# Side-chain substitutions in a nanobody against a Desulfurellales cytoplasmic protein

The target is a cytoplasmic protein from Desulfurellales.

Target sequence: MKTLFYVLKDPSNTMDYYHLFLNVKDLRKKNYDVKIILEGYATSVVQKMSDKNHPLNAAYEDIKGSIVAVCKGCAIATKSLEAAEAQGLPVIGNLDNHVALEPFIKDGYNIIVF

Starting nanobody, numbered sequentially along the chain: QVQLQESGGGLEQPGGSLRLSCATSGVTSSILLIGWYRQAPGKQRELVATFAKSGATKYADFVEGRFTISRDNAKNTVYLQMNGLRPEDTAVYYCHAYVFDEEIYSIYHYWGQGTQVTVSS

Backbone model:
Amino acid sequence: MKTLFYVLKDPSNTMDYYHLFLNVKDLRKKNYDVKIILEGYATSVVQKMSDKNHPLNAAYEDIKGSIVAVCKGCAIATKSLEAAEAQGLPVIGNLDNHVALEPFIKDGYNIIVF
Amino acid sequence: QVQLQESGGGLEQPGGSLRLSCATSGVTSSILLIGWYRQAPGKQRELVATFAKSGATKYADFVEGRFTISRDNAKNTVYLQMNGLRPEDTAVYYCHAYVFDEEIYSIYHYWGQGTQVTVSS
């Protein structure tokens, strides 16, 4: 089962992100192929939640390995590019500086917009 | 397939120095993060230092400025310069690479076989 979380929510939505991370962790434990794309304001998650003092830091670190694309154009706009690169996260701009969804649709991912 | 070969471990006295090397080969995809972990007997493997593709470095708190990670791209080698060695630094040191295949959006983790560092008490 292939699941893609296409994540757009601003990281100030901490309750929403808690539920996202909880389900990502559960699906990984159950051997699902789980991938996360960070777009829009969600790209700032990598900057804000990598802070040890952030209430979701531990949950973020647990699921960070599922992040397969941080949108380049959006990360520049949210000033999160350096944080993404410093963490070794994939920065992708293959659709006019943004992340193309077509490869995931073609590969049959169940896409959940968040 | 990516292969990581560590070298440079050995026996040293407290206050001494060692330089670990991690030679990488078989890289056909992007290495986003490469670095060093260590594992002492009976303990969990723990991060020592990382070097990001961007050039950013990160160190565990216990390093306390004693170790420096560096990269020589011409030799496809990452180094860990270890100064001010202490008996608690005794462990097997592993090279680790976080590799991303952009074509299929897949993440791979590669580990070396490890090199022993022993600091006499």

All structures and effects described here are computed rather than measured, and each comparison rests on how a model rates the interface it predicts.

## CDR3 and the hydrophobic patch

The first candidate combines L33F in CDR1 with Y98W, F100K and I104L in CDR3, and is predicted to bind more weakly than the starting design. Originally, binder L33 rests against target Q87 and G88, binder Y98 against G88, and binder F100 against a hydrophobic patch of target V68, P90 and I92, while binder I104 only grazes target K35. The candidate cannot be placed reliably on the target. A charged lysine on the patch is a plausible cause, but no single substitution can be blamed. The starting design remains the parent, the best design so far.

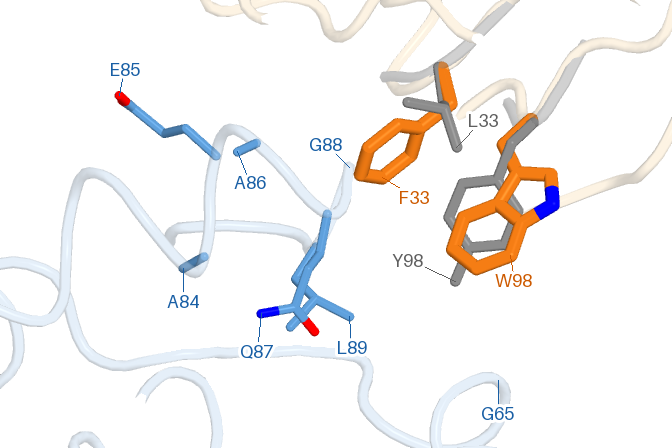
Y98W and L33F laid onto the parent's pose near target G65 and A84 to L89, with old side chains gray, new ones orange and target residues blue. Throughout, dashed lines are the polar contacts of just the one model drawn; the description keeps to bonds found in a majority of the models.

F100W alone also weakens predicted binding. The parent's phenylalanine lies across target V68, P90 and I92, whereas the tryptophan version has no dependable pose. Both residues are aromatic, so the larger indole may simply fit the patch less well.

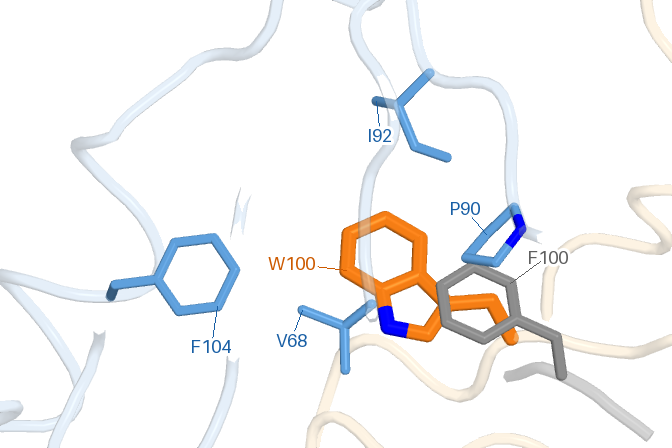
F100W beside target V68, P90, I92 and F104.

With S106I in CDR3, the nanobody is predicted to bind more weakly. The serine makes only glancing contact with target K35, and the isoleucine's position is uncertain, so the contacts do not explain the loss.

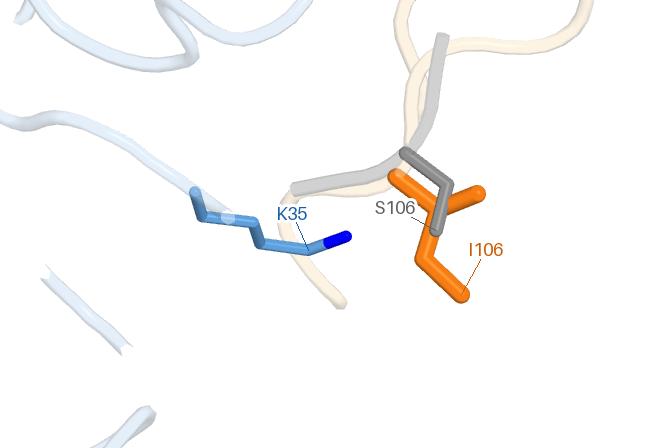
S106I next to target K35.

The next candidate carries A52S and S54T in CDR2 with Y105F and I107V in CDR3, and its predicted binding is weaker. In the parent, binder A52 and S54 meet target A86 and E85 respectively, and binder I107 skims target G65, I67 and V68. Binder Y105 lies against target K35, V68, I92 and F104, with a backbone hydrogen bond to K35 and another hydrogen bond to target N94. Removing its hydroxyl could cost the latter bond, although four simultaneous changes and an unresolved pose leave the cause open.

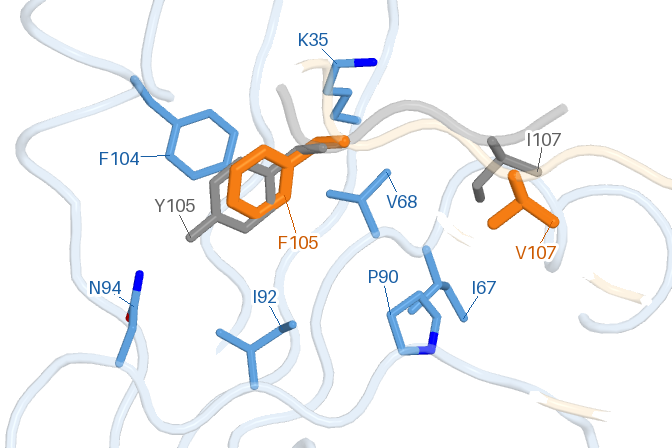
Y105F and I107V among target K35, I67, V68, P90, I92, N94 and F104.

Y105Q is likewise expected to bind more weakly than the parent, and it yields no trustworthy arrangement on the target. Glutamine can form hydrogen bonds, but it lacks the broad ring that covers target V68, I92 and F104. Polarity alone therefore seems insufficient here.

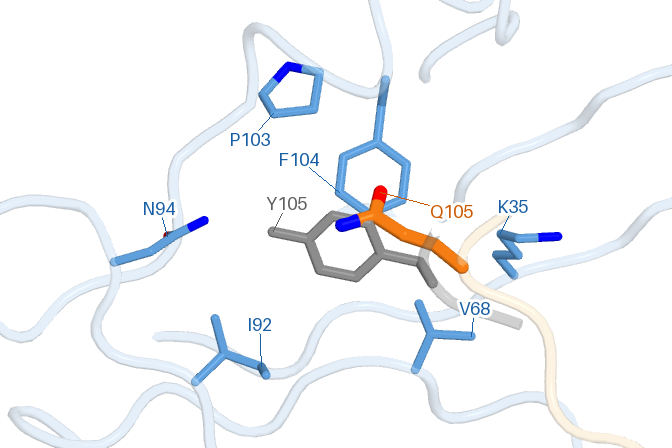
Y105Q with target K35, V68, I92, N94, P103 and F104.

F100I gives a candidate that is predicted to bind more weakly. Isoleucine keeps the position hydrophobic, yet no reliable contacts replace those of the phenylalanine with target V68, P90 and I92. Together with F100W, this suggests that the patch selects for shape as well as hydrophobicity. The parent is still the starting design.

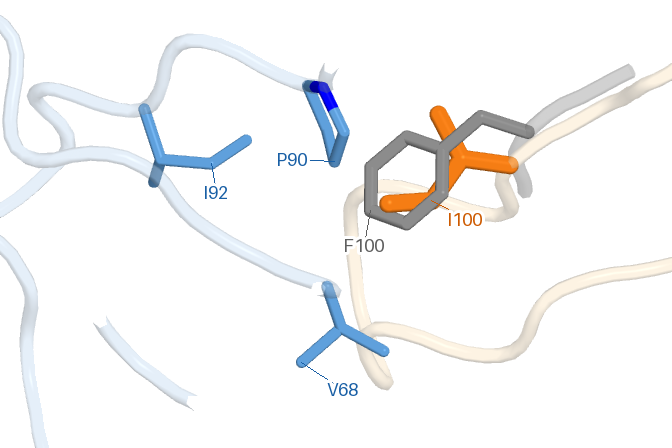
F100I facing target V68, P90 and I92.

## CDR2 and the helix at target E85 and A86

The CDR2 substitution S54K is predicted to bind more tightly, and this candidate becomes the parent. Serine merely rests against target E85, whereas lysine keeps that contact and adds a salt bridge. A long, flexible, positively charged side chain suits a glutamate on a helix surface, and this pairing probably accounts for the gain.

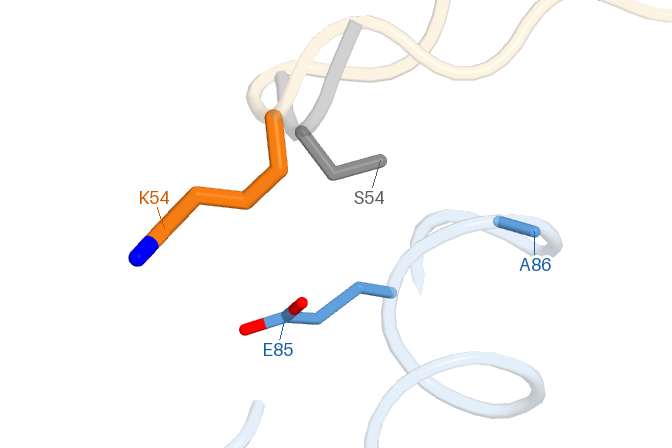
S54K beside target E85 and A86.

Nearby, A52L makes predicted binding far weaker. The parent's alanine sits directly against target A86, and the leucine version cannot be positioned with confidence. Two alanines allow a close approach between the chains, so a bulkier residue may push CDR2 away from the helix.

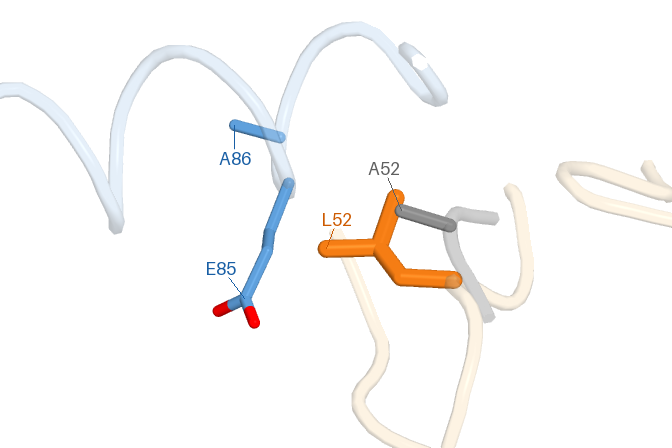
A52L opposite target E85 and A86.

The K54Y candidate is predicted to bind much more weakly. Tyrosine cannot reproduce the lysine's salt bridge with target E85, and no clear pose emerges. Since the uncharged serine did support a defined complex, the ring's bulk may add to the cost of losing the charge. The parent keeps K54.

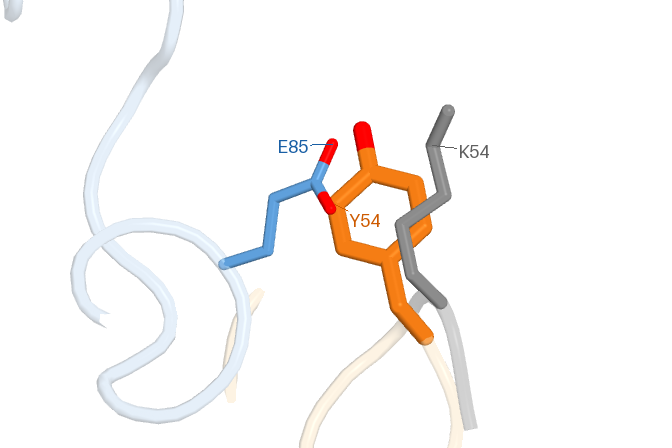
K54Y next to target E85.

## CDR1, CDR3 and the surface around target G88

Combining L33E, A52L, Y98F and F100L leads to far weaker predicted binding. In the parent, binder L33 contacts target Q87 and G88, A52 meets target A86, and F100 covers the hydrophobic patch, while binder Y98 now only brushes target K64, G65 and G88. The new contacts cannot be assigned reliably. A52L causes a large loss by itself, so this candidate says little about the other three substitutions.

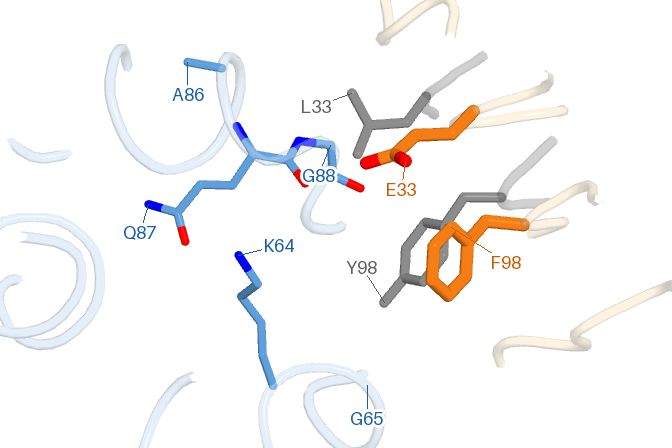
L33E and Y98F near target K64, G65, A86, Q87 and G88.

With Y98R in CDR3, the nanobody is predicted to bind more tightly, and the substitution is carried forward. The tyrosine lightly touches target K64, G65 and G88, and the arginine extends this loose contact to target I67, Q87 and L89. Its reach and hydrogen-bond donors may suit the backbone carbonyls in this region, although such faint contacts do not establish a mechanism.

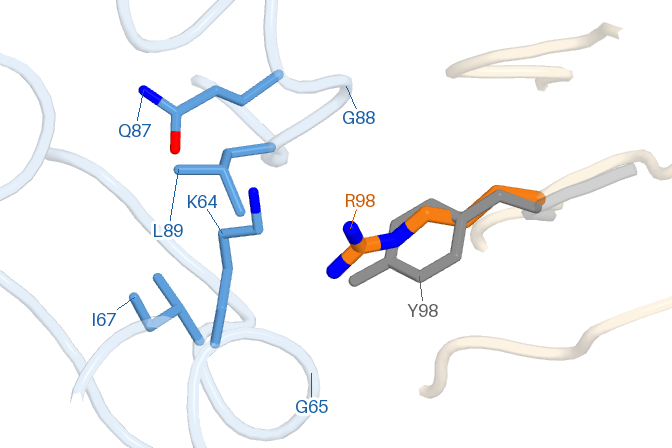
Y98R among target K64, G65, I67, Q87, G88 and L89.

L33F, tested alone, is expected to bind far more weakly than this parent. Leucine fits against target Q87 and G88, but phenylalanine leaves the complex poorly defined. Contact with a glycine means lying close to the target's backbone, where there may be no room for a rigid ring.

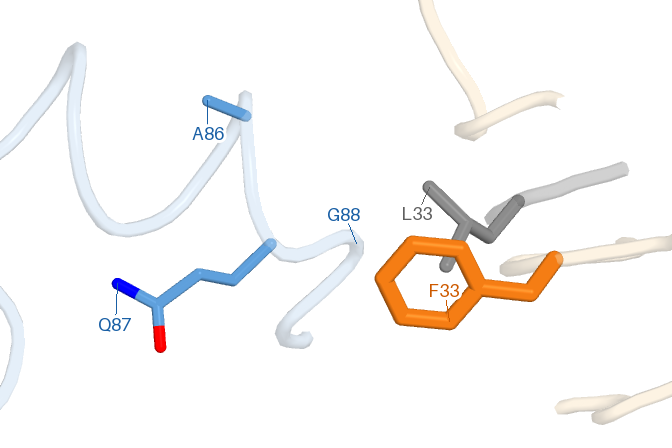
L33F beside target A86, Q87 and G88.

## The aromatic residues of CDR3

A candidate with R98K, F100Y, Y105F and I107V is predicted to bind much more weakly. Binder K98 forms a hydrogen bond to the backbone of target G88, and binder Y100 adds one to the backbone of target V68, along with contact to target I92. Binder F105, however, loses the tyrosine's hydrogen bond to target N94 and its contacts with V68 and I92, lying against target K35, P103 and F104. Binder V107 keeps only a slight touch on target P90. The losses at position 105 plausibly outweigh the new bonds, although that substitution is not isolated.

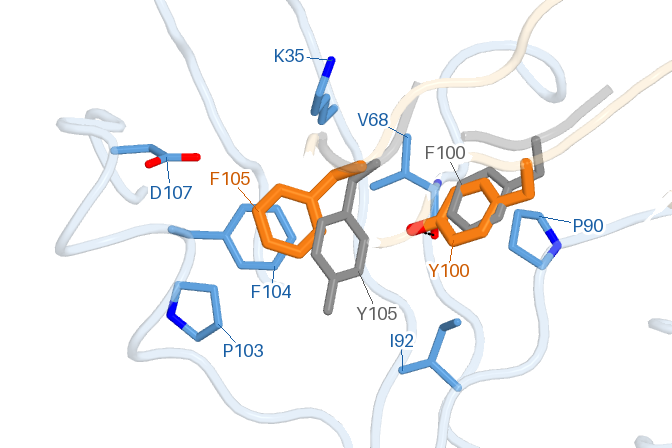
Y105F and F100Y with target K35, V68, P90, I92, P103 and F104.

On its own, F100Y weakens predicted binding, though less severely. The parent's F100 contacts target V68 and P90. Tyrosine keeps both, reaches target I92 and bonds to the V68 backbone, but binder Y105 loses its own contact with I92. The two rings appear to share a limited surface, so an added hydrogen bond need not improve the whole interface. The parent keeps F100.

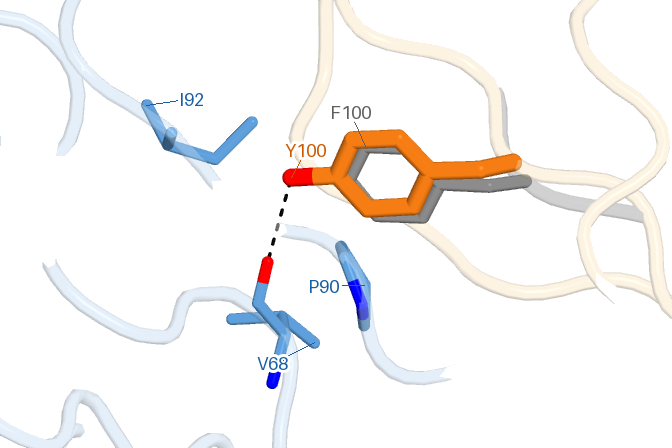
F100Y against target V68, P90 and I92.

## The margins of the interface

Tighter binding is predicted for T28I in CDR1, and this candidate becomes the parent. Neither threonine nor isoleucine makes steady contact with the target. Elsewhere, the salt bridge between binder K54 and target E85, which is not steady in the preceding parent, reappears. An indirect effect on how the loops sit is possible, but the contacts at position 28 offer no explanation.

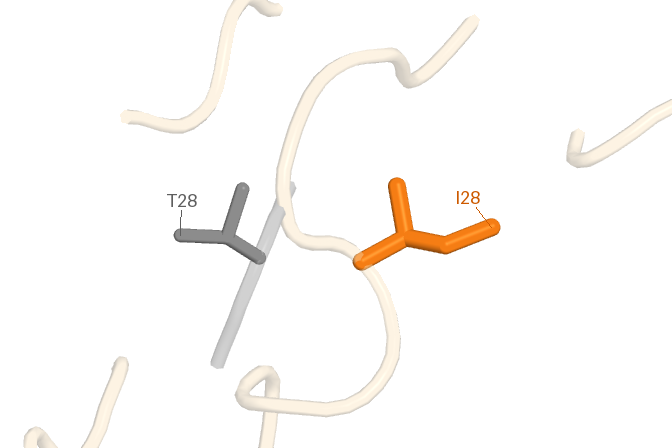
T28I with the old binder laid onto the new pose and no target residue close enough to be drawn.

H109N in CDR3 leaves predicted binding about the same. Neither residue engages the target consistently, which fits a neutral result, and the parent is unchanged.

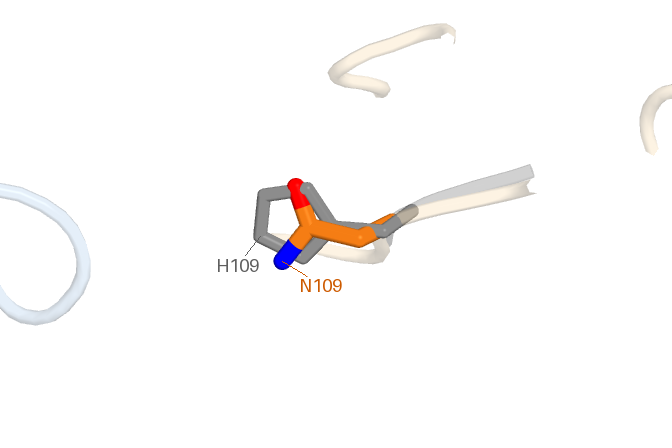
H109N, with no target residue near enough to be shown.

The candidate joining K58G in CDR2 with V99S, I107N and H109N in CDR3 is predicted to bind more tightly, and all four substitutions are kept. Binder positions 58, 99 and 109 have no steady target contact before or after. Binder I107, which in this parent rests on target P90, gives way to an asparagine that hydrogen-bonds to the backbone of target G65 and I67. Binder R98 shifts a hydrogen bond from the backbone of target G88 to that of Q87 and approaches the like-charged target K64, while binder F100 and Y105 both lose contact with target I92. The asparagine's bonds are an attractive explanation, but the gain belongs to the combination.

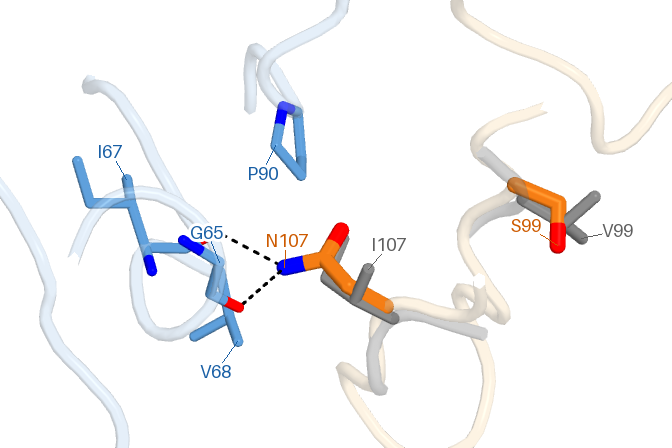
I107N and V99S near target G65, I67, V68 and P90.

## The assembled interface

This last candidate is the best overall. It carries T28I, S54K, K58G, Y98R, V99S, I107N and H109N, has a confidently modelled interface, and is predicted to bind far more tightly than the starting nanobody.

Final sequence: QVQLQESGGGLEQPGGSLRLSCATSGVISSILLIGWYRQAPGKQRELVATFAKKGATGYADFVEGRFTISRDNAKNTVYLQMNGLRPEDTAVYYCHARSFDEEIYSNYNYWGQGTQVTVSS

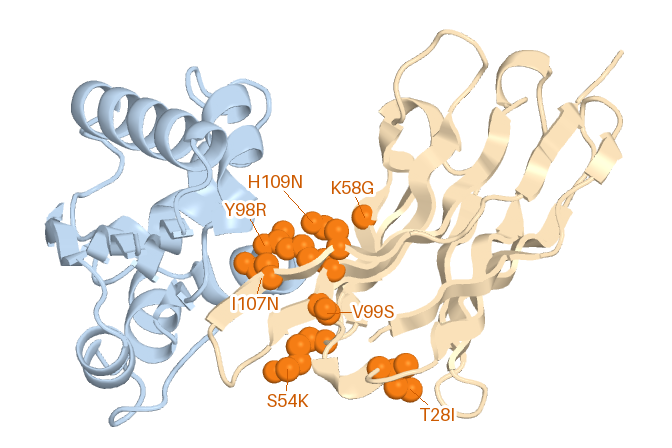
The whole final complex, with the target pale blue, the binder pale orange and side chains that differ from the start as orange spheres.

The predictions favor a binder that holds two aromatic residues against the hydrophobic surface around target V68. Phenylalanine at binder position 100 covers target V68 and P90, and is preferred to tryptophan, isoleucine or tyrosine. Tyrosine at position 105 combines contact with target K35, V68 and F104 with hydrogen bonds to K35 and N94.

Along target E85 to P90, the favored design fits closely through binder L33 and A52, supported by L32 and A56, which were never varied. Polar residues complete the interface: lysine at binder position 54 pairs with target E85, while arginine at 98 and asparagine at 107 bond to the target's backbone, the asparagine having been tested only in combination. Isoleucine at 28 is also favored, apparently indirectly.

The predictions argue against added bulk at binder positions 33 and 52, tyrosine at 54, isoleucine at 106, and replacing either F100 or Y105, even when the replacement looks conservative or offers a new hydrogen bond.